Nanobody variants against the recombinase XerD

The surface covered by this nanobody lay on XerD, a site-specific recombinase from Bacillota. It ran from a short helical stretch into a loop and strand, with another helix and loop alongside, and it mixed exposed hydrophobic side chains with acidic and basic ones. All structures and binding outcomes described here were computed, and none was measured.

The target sequence was: MFRQLVLDSGKARNYAIVTVLAYGGLRISETLNLKMTDINLVSREILIVDGKGDKSRTVFMGEKVKIALQSWLRERKEKEIDCEFLFPSNRNKRLDRTVVNRLFNTYSAKIGKDITPHDLRHFFCSNAIEKGMSIHEVANQAGHSNIHTTLLYTNPTKKEMLEKMNRL

The starting nanobody was: QLQLVETGGGLVKPGGSLRLSCVVSGFTYPYDALAWVRQAPGKELEWVSSIIPKYDRTYYEDSVKGRFTISTDNAKNTLYLQMSSLKPEDTAVYYCAREKYSTGEFDYWGQGTQVTVSS

Computed backbone of the complex, before any changes:
């Protein structure tokens, strides 16, 4: 619903940001720091560099993220945007967190729910576990240094637990 | 107007080395990537390696990491693929291609050069 609303607005940049958060699992700060050279749509790789400069991780993009990024990159090319950041501001600079907060508030008002970038990253973790990714795969993708953080998403329902116990 | 011309293919024994060259002429845009893509007999096209020349940013398919090195010589407008530790499964026609604006889409292709790795 939230992603579809952003898609319907015709703002390919905003749609790509939302999709990277929800299906890529990146932090908003990591997303806003991405450079054009940090993504490769052929290999499906995203290089995430720690803002402090000492740590990086390579994570992966699925089809939803690839399609959203392709759409944005085609628009970037048509508009002849020349900025090192993947998601530039209107002034061709790093997109400011305040602008992103404003965008999320606008879309949240339209659906009557308060949706934040952090909520989309939570959705990624929950959805990934539900779809069968292991705890360590999710932690690696999301950049959780403490596996306990990822364990918050692994609370099975009674029904799920009984199904598994019956299979023993 | 972009033209890509490959050279350097040939027959080599397993374990051998070859260097492919691709002379690039014409206009390119920032964030264009140049790539090597190969096609083995009866197989689909397989991306091998890419470089974004402005930033010297390189990417490799898993099976060629550590064996192949992509590079450019900006003074000569030439893309290279240094291949070493060649295996029979590397046998293919190797194409030089342009990935327009890093979109994952290749819009210009060279004619290809044959690489054969055989005993």
């Amino acid at each position: 619903m939230f992603r579809q609303l952003v898609l319907d607005s015709g703002k390919a940049r905003n749609y790509a940001i939302v999709t990277v958060l929800a299906y890529g699992g990146l932090r908003i700060s990591e997303t806003l720091n991405l450079k054009m050279t940090d993504i490769n749509l052929v290999s499906r790789e995203i290089l995430i560099v720690d803002g402090k400069g000492d740590k990086s991780r390579t994570v992966f993009m699925g089809e939803k993220v690839k399609i959203a990024l392709q759409s944005w990159l085609r628009e970037r090319k048509e508009k002849e945007i020349d900025c090192e950041f993947l998601f530039p501001s209107n002034r061709n600079k790093r997109l400011d967190r305040t602008v992103v907060n404003r965008l999320f508030n606008t879309y949240s008002a339209k659906i009557g729910k308060d949706i934040t970038p952090h909520d989309l990253r939570h959705f990624f973790c929950s959805n990934a576990i539900e779809k069968g990714m292991s705890i360590h795969e999710v932690a690696n993708q999301a950049g959780h240094s403490n596996i306990h953080t990822t364990l918050l998403y692994t609370n099975p329902t009674k029904k799920e637990m009984l199904e598994k116990m019956n299979r023993l | 107007q972009l033209q890509l011309v490959e050279t350097g293919g040939g027959l080599v024994k397993p374990g051998g080395s070859l260097r492919l060259s691709c002379v690039v002429s014409g206009f390119t845009y920032p964030y264009d990537a140049l790539a090597w893509v190969r096609q083995a007999p009866g197989k689909e096209l397989e991306w091998v390696s890419s470089i974004i020349p402005k930033y010297d940013r390189t990417y490799y398919e898993d099976s060629v990491k550590g064996r192949f090195t992509i590079s450019t010589d900006n003074a000569k407008n030439t893309l290279y693929l240094q291949m070493s530790s060649l295996k029979p499964e590397d046998t293919a026609v190797y194409y030089c291609a342009r990935e327009k604006y890093s979109t994952g889409e290749f819009d210009y292709w060279g004619q290809g050069t044959q690489v054969t790795v055989s005993s």

The first trial changed the binder's phenylalanine 106, in CDR3, to methionine. The ring had rested against target Val42. The variant's predicted grip was far looser than before, and the starting design was kept. Methionine could not be placed with confidence at the interface. A flexible chain may have been a poor substitute for a rigid ring over that valine, despite being hydrophobic too.

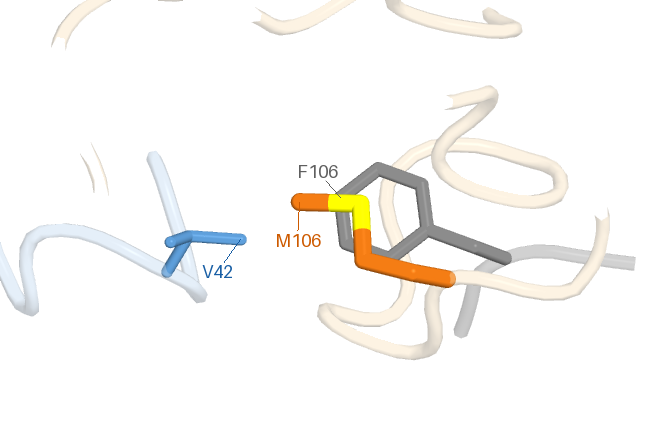
Phenylalanine 106 to methionine beside target Val42, with the old side chain gray, the new one orange and the target residue blue. Here and below, any dashes link polar atoms that lie close in one sampled model; some don't hold up in repeat predictions, and the text doesn't count them.

Next, tyrosine 31 in CDR1 went to arginine. The tyrosine had lain against target Met36 and hydrogen-bonded to the backbone of Cys83. Benchmarked against the best design so far, the variant ranked far lower for predicted binding and was dropped. No reliable pose emerged, but a charged chain probably could not cover the methionine as the ring had.

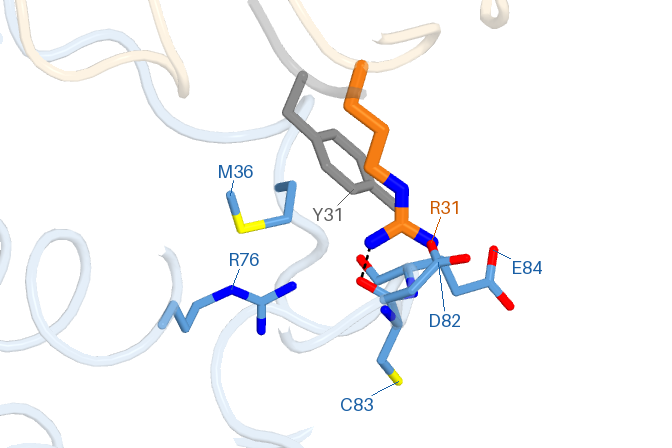
Tyrosine 31 to arginine, with target Met36, Arg76, Asp82, Cys83 and Glu84.

The third trial combined tyrosine 29 to asparagine and tyrosine 31 to phenylalanine in CDR1 with arginine 57 to tyrosine in CDR2. Tyr29 had no steady partner, Tyr31 met target Met36 and Cys83, and Arg57 lay against target Thr37 and hydrogen-bonded to its backbone. Together the mutations were predicted to impair binding severely and were discarded. The pose was uncertain. Losing the hydrogen bonds from positions 31 and 57 was a plausible cause, though no single mutation could be blamed.

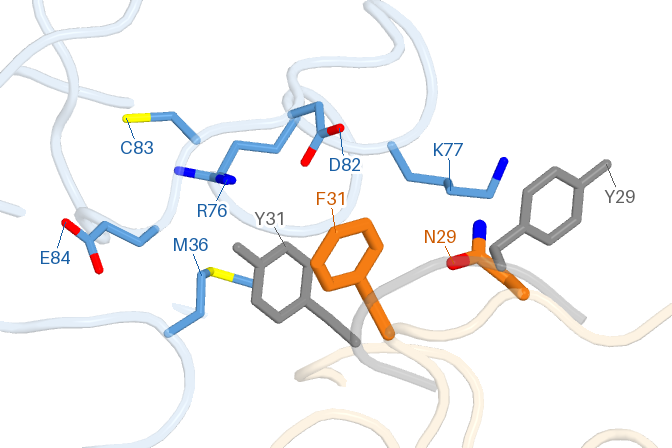
Tyrosine 31 to phenylalanine and tyrosine 29 to asparagine, overlaid on the earlier pose near target Met36, Lys77 and Cys83.

Glycine 104 in CDR3, which only grazed target Leu41 and Val42, was then changed to valine. The modelled grip was much looser, so glycine stayed. The variant had no trustworthy placement. A branched side chain may have lacked room there, or the loop may have needed a backbone shape that favors glycine.

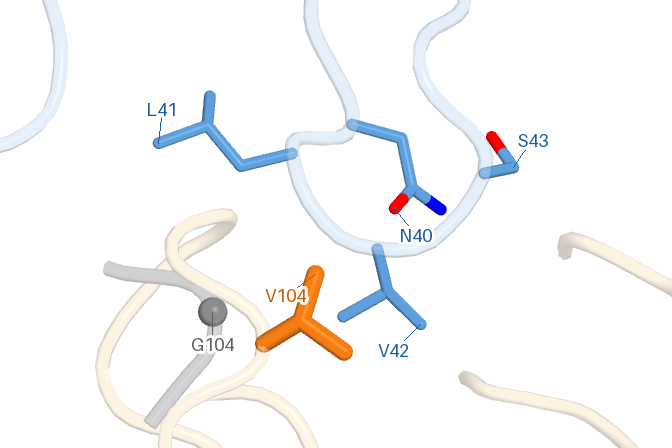
Glycine 104 to valine, overlaid on the earlier pose beside target Asn40, Leu41, Val42 and Ser43.

The fifth trial changed tyrosine 29 to aspartate and proline 30 to lysine in CDR1, and glutamate 99 to glutamine in CDR3. Neither CDR1 residue had a steady contact, and Glu99 just brushed target Val42. The variant ranked about level with the best design so far for predicted binding and was not adopted. Its pose shifted, bringing Gln99 against target Ile135, while Asp29 and Lys30 found no lasting partners. Binder Lys100 left target Lys77 and binder Tyr101 left target Arg76, so gains and losses may have cancelled.

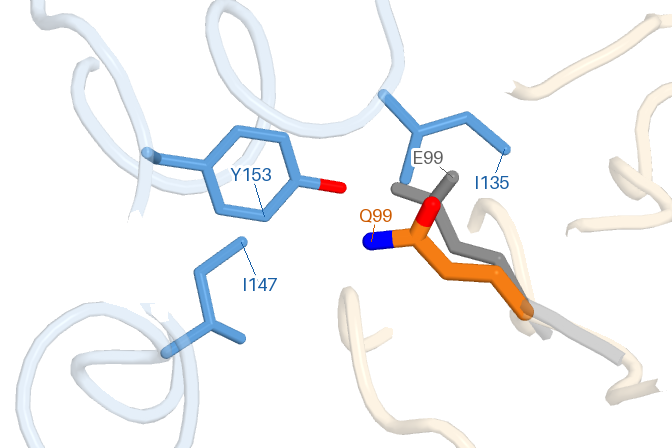
Glutamate 99 to glutamine, with the old binder overlaid on the new pose near target Ile135, Ile147 and Tyr153.

Tyrosine 59 to serine in CDR2 came next, with glutamate 99 to lysine and threonine 103 to isoleucine in CDR3. Tyr59 had hydrogen-bonded to the target backbone at Thr37 and Ile39 and leaned on Asn40. Glu99 skimmed target Val42, while Thr103 touched target Leu73 and made a backbone hydrogen bond to Gln70. The set was expected to weaken binding greatly and was dropped. No dependable pose was found. Serine was probably too short to replace the tyrosine, but the other mutations could also have contributed.

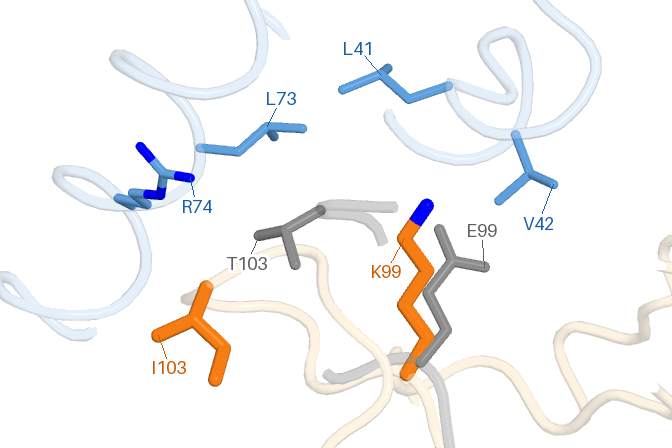
Threonine 103 to isoleucine and glutamate 99 to lysine, overlaid on the earlier pose with target Leu41, Val42, Leu73 and Arg74.

The seventh trial changed isoleucine 52, a CDR2 residue resting on target Thr37, to asparagine. The predicted hold was far looser, and the mutation was not kept. The complex could not be modelled with confidence. A polar amide presumably made a poorer neighbor for the threonine's methyl group than a hydrocarbon did.

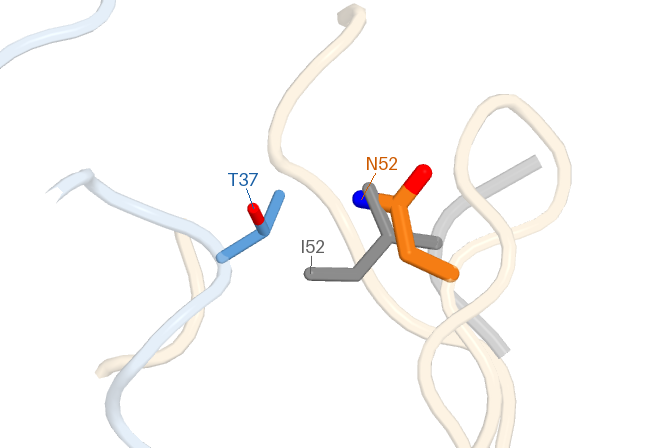
Isoleucine 52 to asparagine beside target Thr37.

Proline 30 to lysine was then tried alone, at a CDR1 position with no steady target contact. This variant ranked higher for predicted binding and became the best design so far. Lys30 formed a salt bridge with target Asp82, and binder Tyr101 gained contact with target Leu73. The new charge pair was the likely reason. It had not formed in the fifth trial, where the same lysine came with other mutations and a shifted pose.

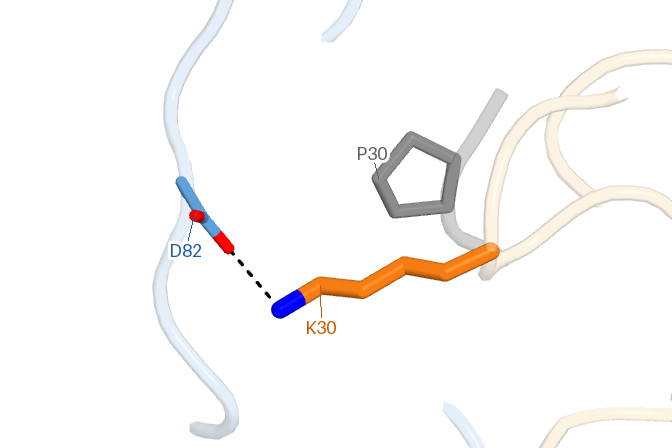
Proline 30 to lysine beside target Asp82.

With Lys30 carried forward, binder arginine 57 went to aspartate. The arginine had lain along target Thr37 and hydrogen-bonded to its backbone. The mutation was predicted to impair binding badly and was set aside. There was no convincing pose. Aspartate is short and cannot donate that hydrogen bond, and its charge may also have been repelled by nearby target Asp38.

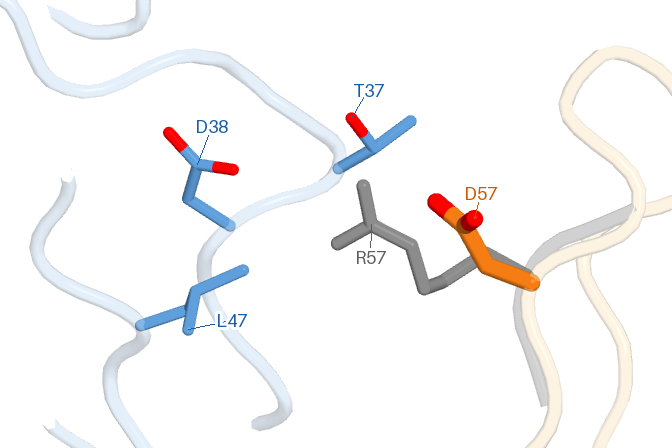
Arginine 57 to aspartate, overlaid on the earlier pose with target Thr37, Asp38 and Leu47.

The tenth trial changed glutamate 105 in CDR3, which had formed a salt bridge with target Arg74, to tyrosine. The computed grip was far looser, and glutamate was retained. The tyrosine's contacts could not be established. Loss of the charge pair on this basic helix was a likely cause, perhaps compounded by the ring's bulk.

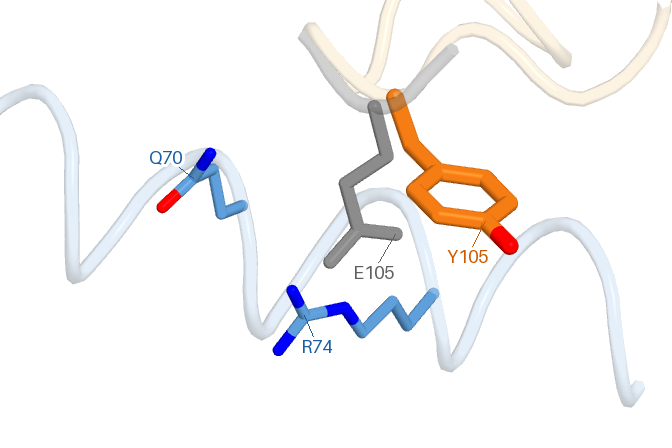
Glutamate 105 to tyrosine, with target Gln70 and Arg74.

Isoleucine 52 to phenylalanine in CDR2 was then combined with tyrosine 101 to glycine and serine 102 to threonine in CDR3. Ile52 had touched target Thr37, and Ser102 had grazed target Leu41 and Leu73. Tyr101 had lain among target Met36, Leu73, Arg76 and Lys77, hydrogen-bonding to Arg76 and the Ile81 backbone. Against the best design so far, the variant ranked higher for predicted binding, and all three mutations were carried forward.

Phe52 kept the Thr37 contact, while Gly101 and Thr102 met the target only lightly. Binder Tyr29 now lay against target Lys77 and hydrogen-bonded to the Ile81 backbone, and binder Tyr31 settled against target Cys83. Removing the large CDR3 ring may have let CDR1 take over part of its site, although the gain could not be assigned to any one mutation.

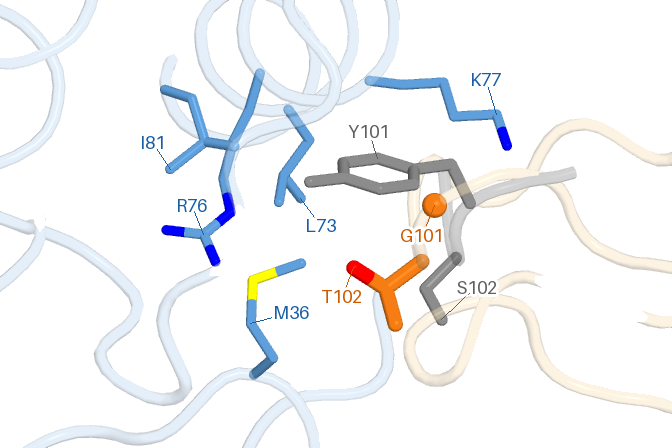
Tyrosine 101 to glycine and serine 102 to threonine, with target Met36, Leu73, Arg76, Lys77 and Ile81.

The twelfth trial changed the binder's tyrosine 29 to aspartate, phenylalanine 52 back to isoleucine and threonine 103 to serine. On the target, Tyr29 had engaged Lys77 and Ile81, Phe52 had covered Thr37, and Thr103 had met Gln70, Leu73 and Arg74. The combination was predicted to weaken binding sharply and was discarded. Its pose was unresolved. Aspartate 29 had been tolerated in the fifth trial's combination, but the tyrosine now had contacts to lose. That may have mattered, as may the reversion at position 52.

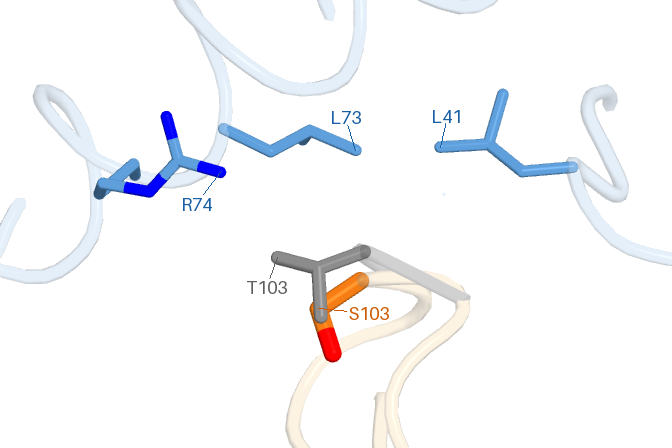
Threonine 103 to serine, with target Leu41, Leu73 and Arg74.

Binder arginine 57 was next changed to leucine. By now the arginine also touched target Leu47 and formed a salt bridge with Asp38, besides its contacts with Thr37. The modelled grip was much looser, so arginine stayed. No reliable pose was obtained. Leucine offered hydrophobic surface but neither charge nor a hydrogen-bond donor, which suggested that packing alone was insufficient here.

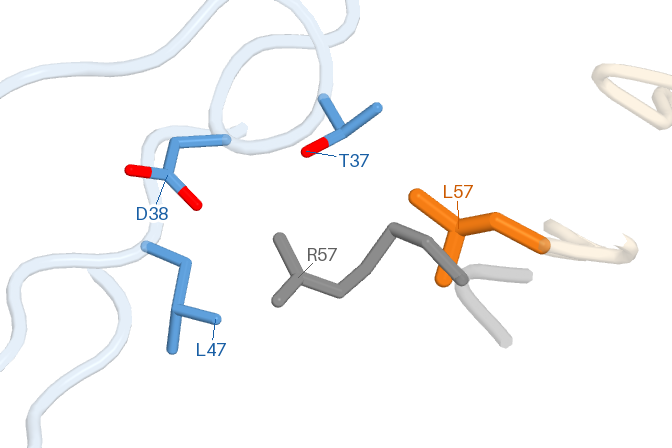
Arginine 57 to leucine, with target Thr37, Asp38 and Leu47.

The fourteenth trial took tyrosine 59 in CDR2 to proline. The tyrosine had hydrogen-bonded to the target backbone at Thr37 and Ile39 and rested against Asn40 and Glu45. The variant ranked far below the best design so far for predicted binding and was dropped. It could not be positioned reliably. Proline lacked the reach and the hydroxyl for those contacts and may also have distorted the binder's backbone.

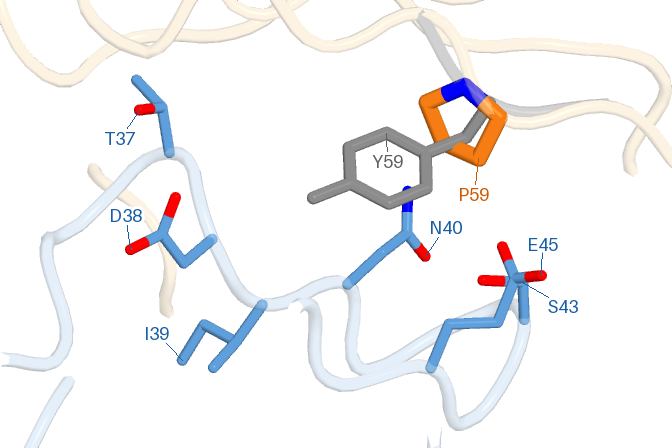
Tyrosine 59 to proline, overlaid on the earlier pose with target Thr37, Ile39, Asn40 and Glu45.

Aspartate 32 in CDR1, then in a salt bridge with target Lys77, was changed to tyrosine. The mutation was expected to impair binding greatly and was not kept. Tyr32 found no steady partner, binder Tyr29 lost target Lys77 and Ile81, and binder Arg57 lost its hydrogen bond to the target's Thr37 backbone. The aspartate may have held the lysine in place for Tyr29, or the added bulk may have disturbed the wider fit.

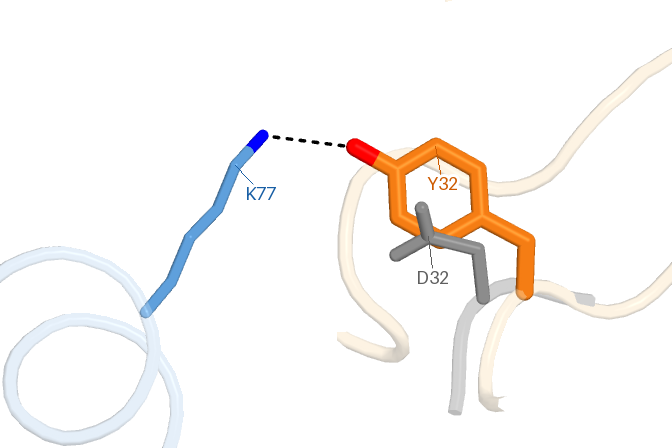
Aspartate 32 to tyrosine beside target Lys77.

The sixteenth trial changed lysine 100 in CDR3, which lightly touched target Lys77, to aspartate. The predicted grip was far tighter, and this became the best design so far. Asp100 itself made no steady contact. Binder Glu99 gained a hydrogen bond to target Asn40 and contact with Val42, and binder Thr102 reached target Arg74. Meanwhile binder Tyr29 lost its hydrogen bond to the target's Ile81 backbone, and Tyr31 lost its packing against target Cys83 and a hydrogen bond to the Glu84 backbone. These exchanges did not clearly explain so large a gain. Relief of repulsion near the target's basic helix was a plausible reason.

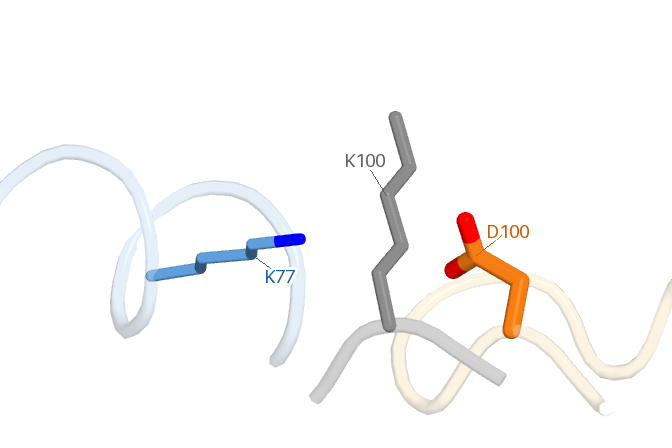
Lysine 100 to aspartate beside target Lys77.

Threonine 103 to serine was then tried alone in CDR3, where the threonine's backbone had hydrogen-bonded to target Gln70. The variant ranked about equally with the best design so far for predicted binding, and threonine stayed. Serine kept the same bond, so the methyl group appeared dispensable. This hinted that the twelfth trial's loss came from its other mutations, although the backgrounds differed.

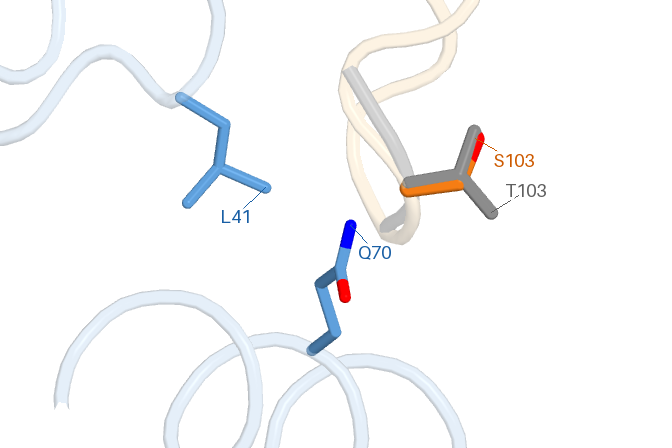
Threonine 103 to serine, with target Leu41 and Gln70.

The best design overall came from the sixteenth trial and carried proline 30 to lysine, isoleucine 52 to phenylalanine, lysine 100 to aspartate, tyrosine 101 to glycine and serine 102 to threonine. It ranked far above the start for predicted binding, with a confidently modelled interface.

Its sequence was: QLQLVETGGGLVKPGGSLRLSCVVSGFTYKYDALAWVRQAPGKELEWVSSIFPKYDRTYYEDSVKGRFTISTDNAKNTLYLQMSSLKPEDTAVYYCAREDGTTGEFDYWGQGTQVTVSS

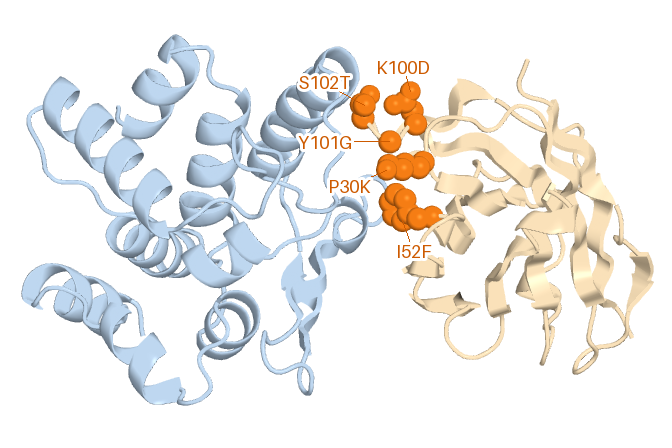
The whole final complex, with the target pale blue, the binder pale orange and side chains that differ from the start as orange spheres.

Taken together, the predictions favored aromatic binder residues over the target stretch from Met36 to Ser43: Tyr31 on Met36, Phe106 on Val42, and Tyr59 reaching the backbone of Thr37 and Ile39. Position 52 suited a hydrophobic side chain against target Thr37. Binder Trp47 and Tyr55 also covered this stretch but were never varied. Around it, the predictions favored complementary charge, with binder Lys30 facing target Asp82, Arg57 facing target Asp38, and acidic residues at binder positions 32, 100 and 105 toward the helix bearing Arg74 and Lys77. With glycine at binder position 101, Tyr29 and Thr102 lay against that helix, while position 103 bonded through its backbone and accepted threonine or serine.

The changes to avoid, by these predictions, were losing the rings at binder positions 31, 59 and 106, putting asparagine at 52, replacing Arg57, adding a branched side chain at Gly104, trading the acids at 32 or 105 for tyrosine, and leaving a positive charge at 100.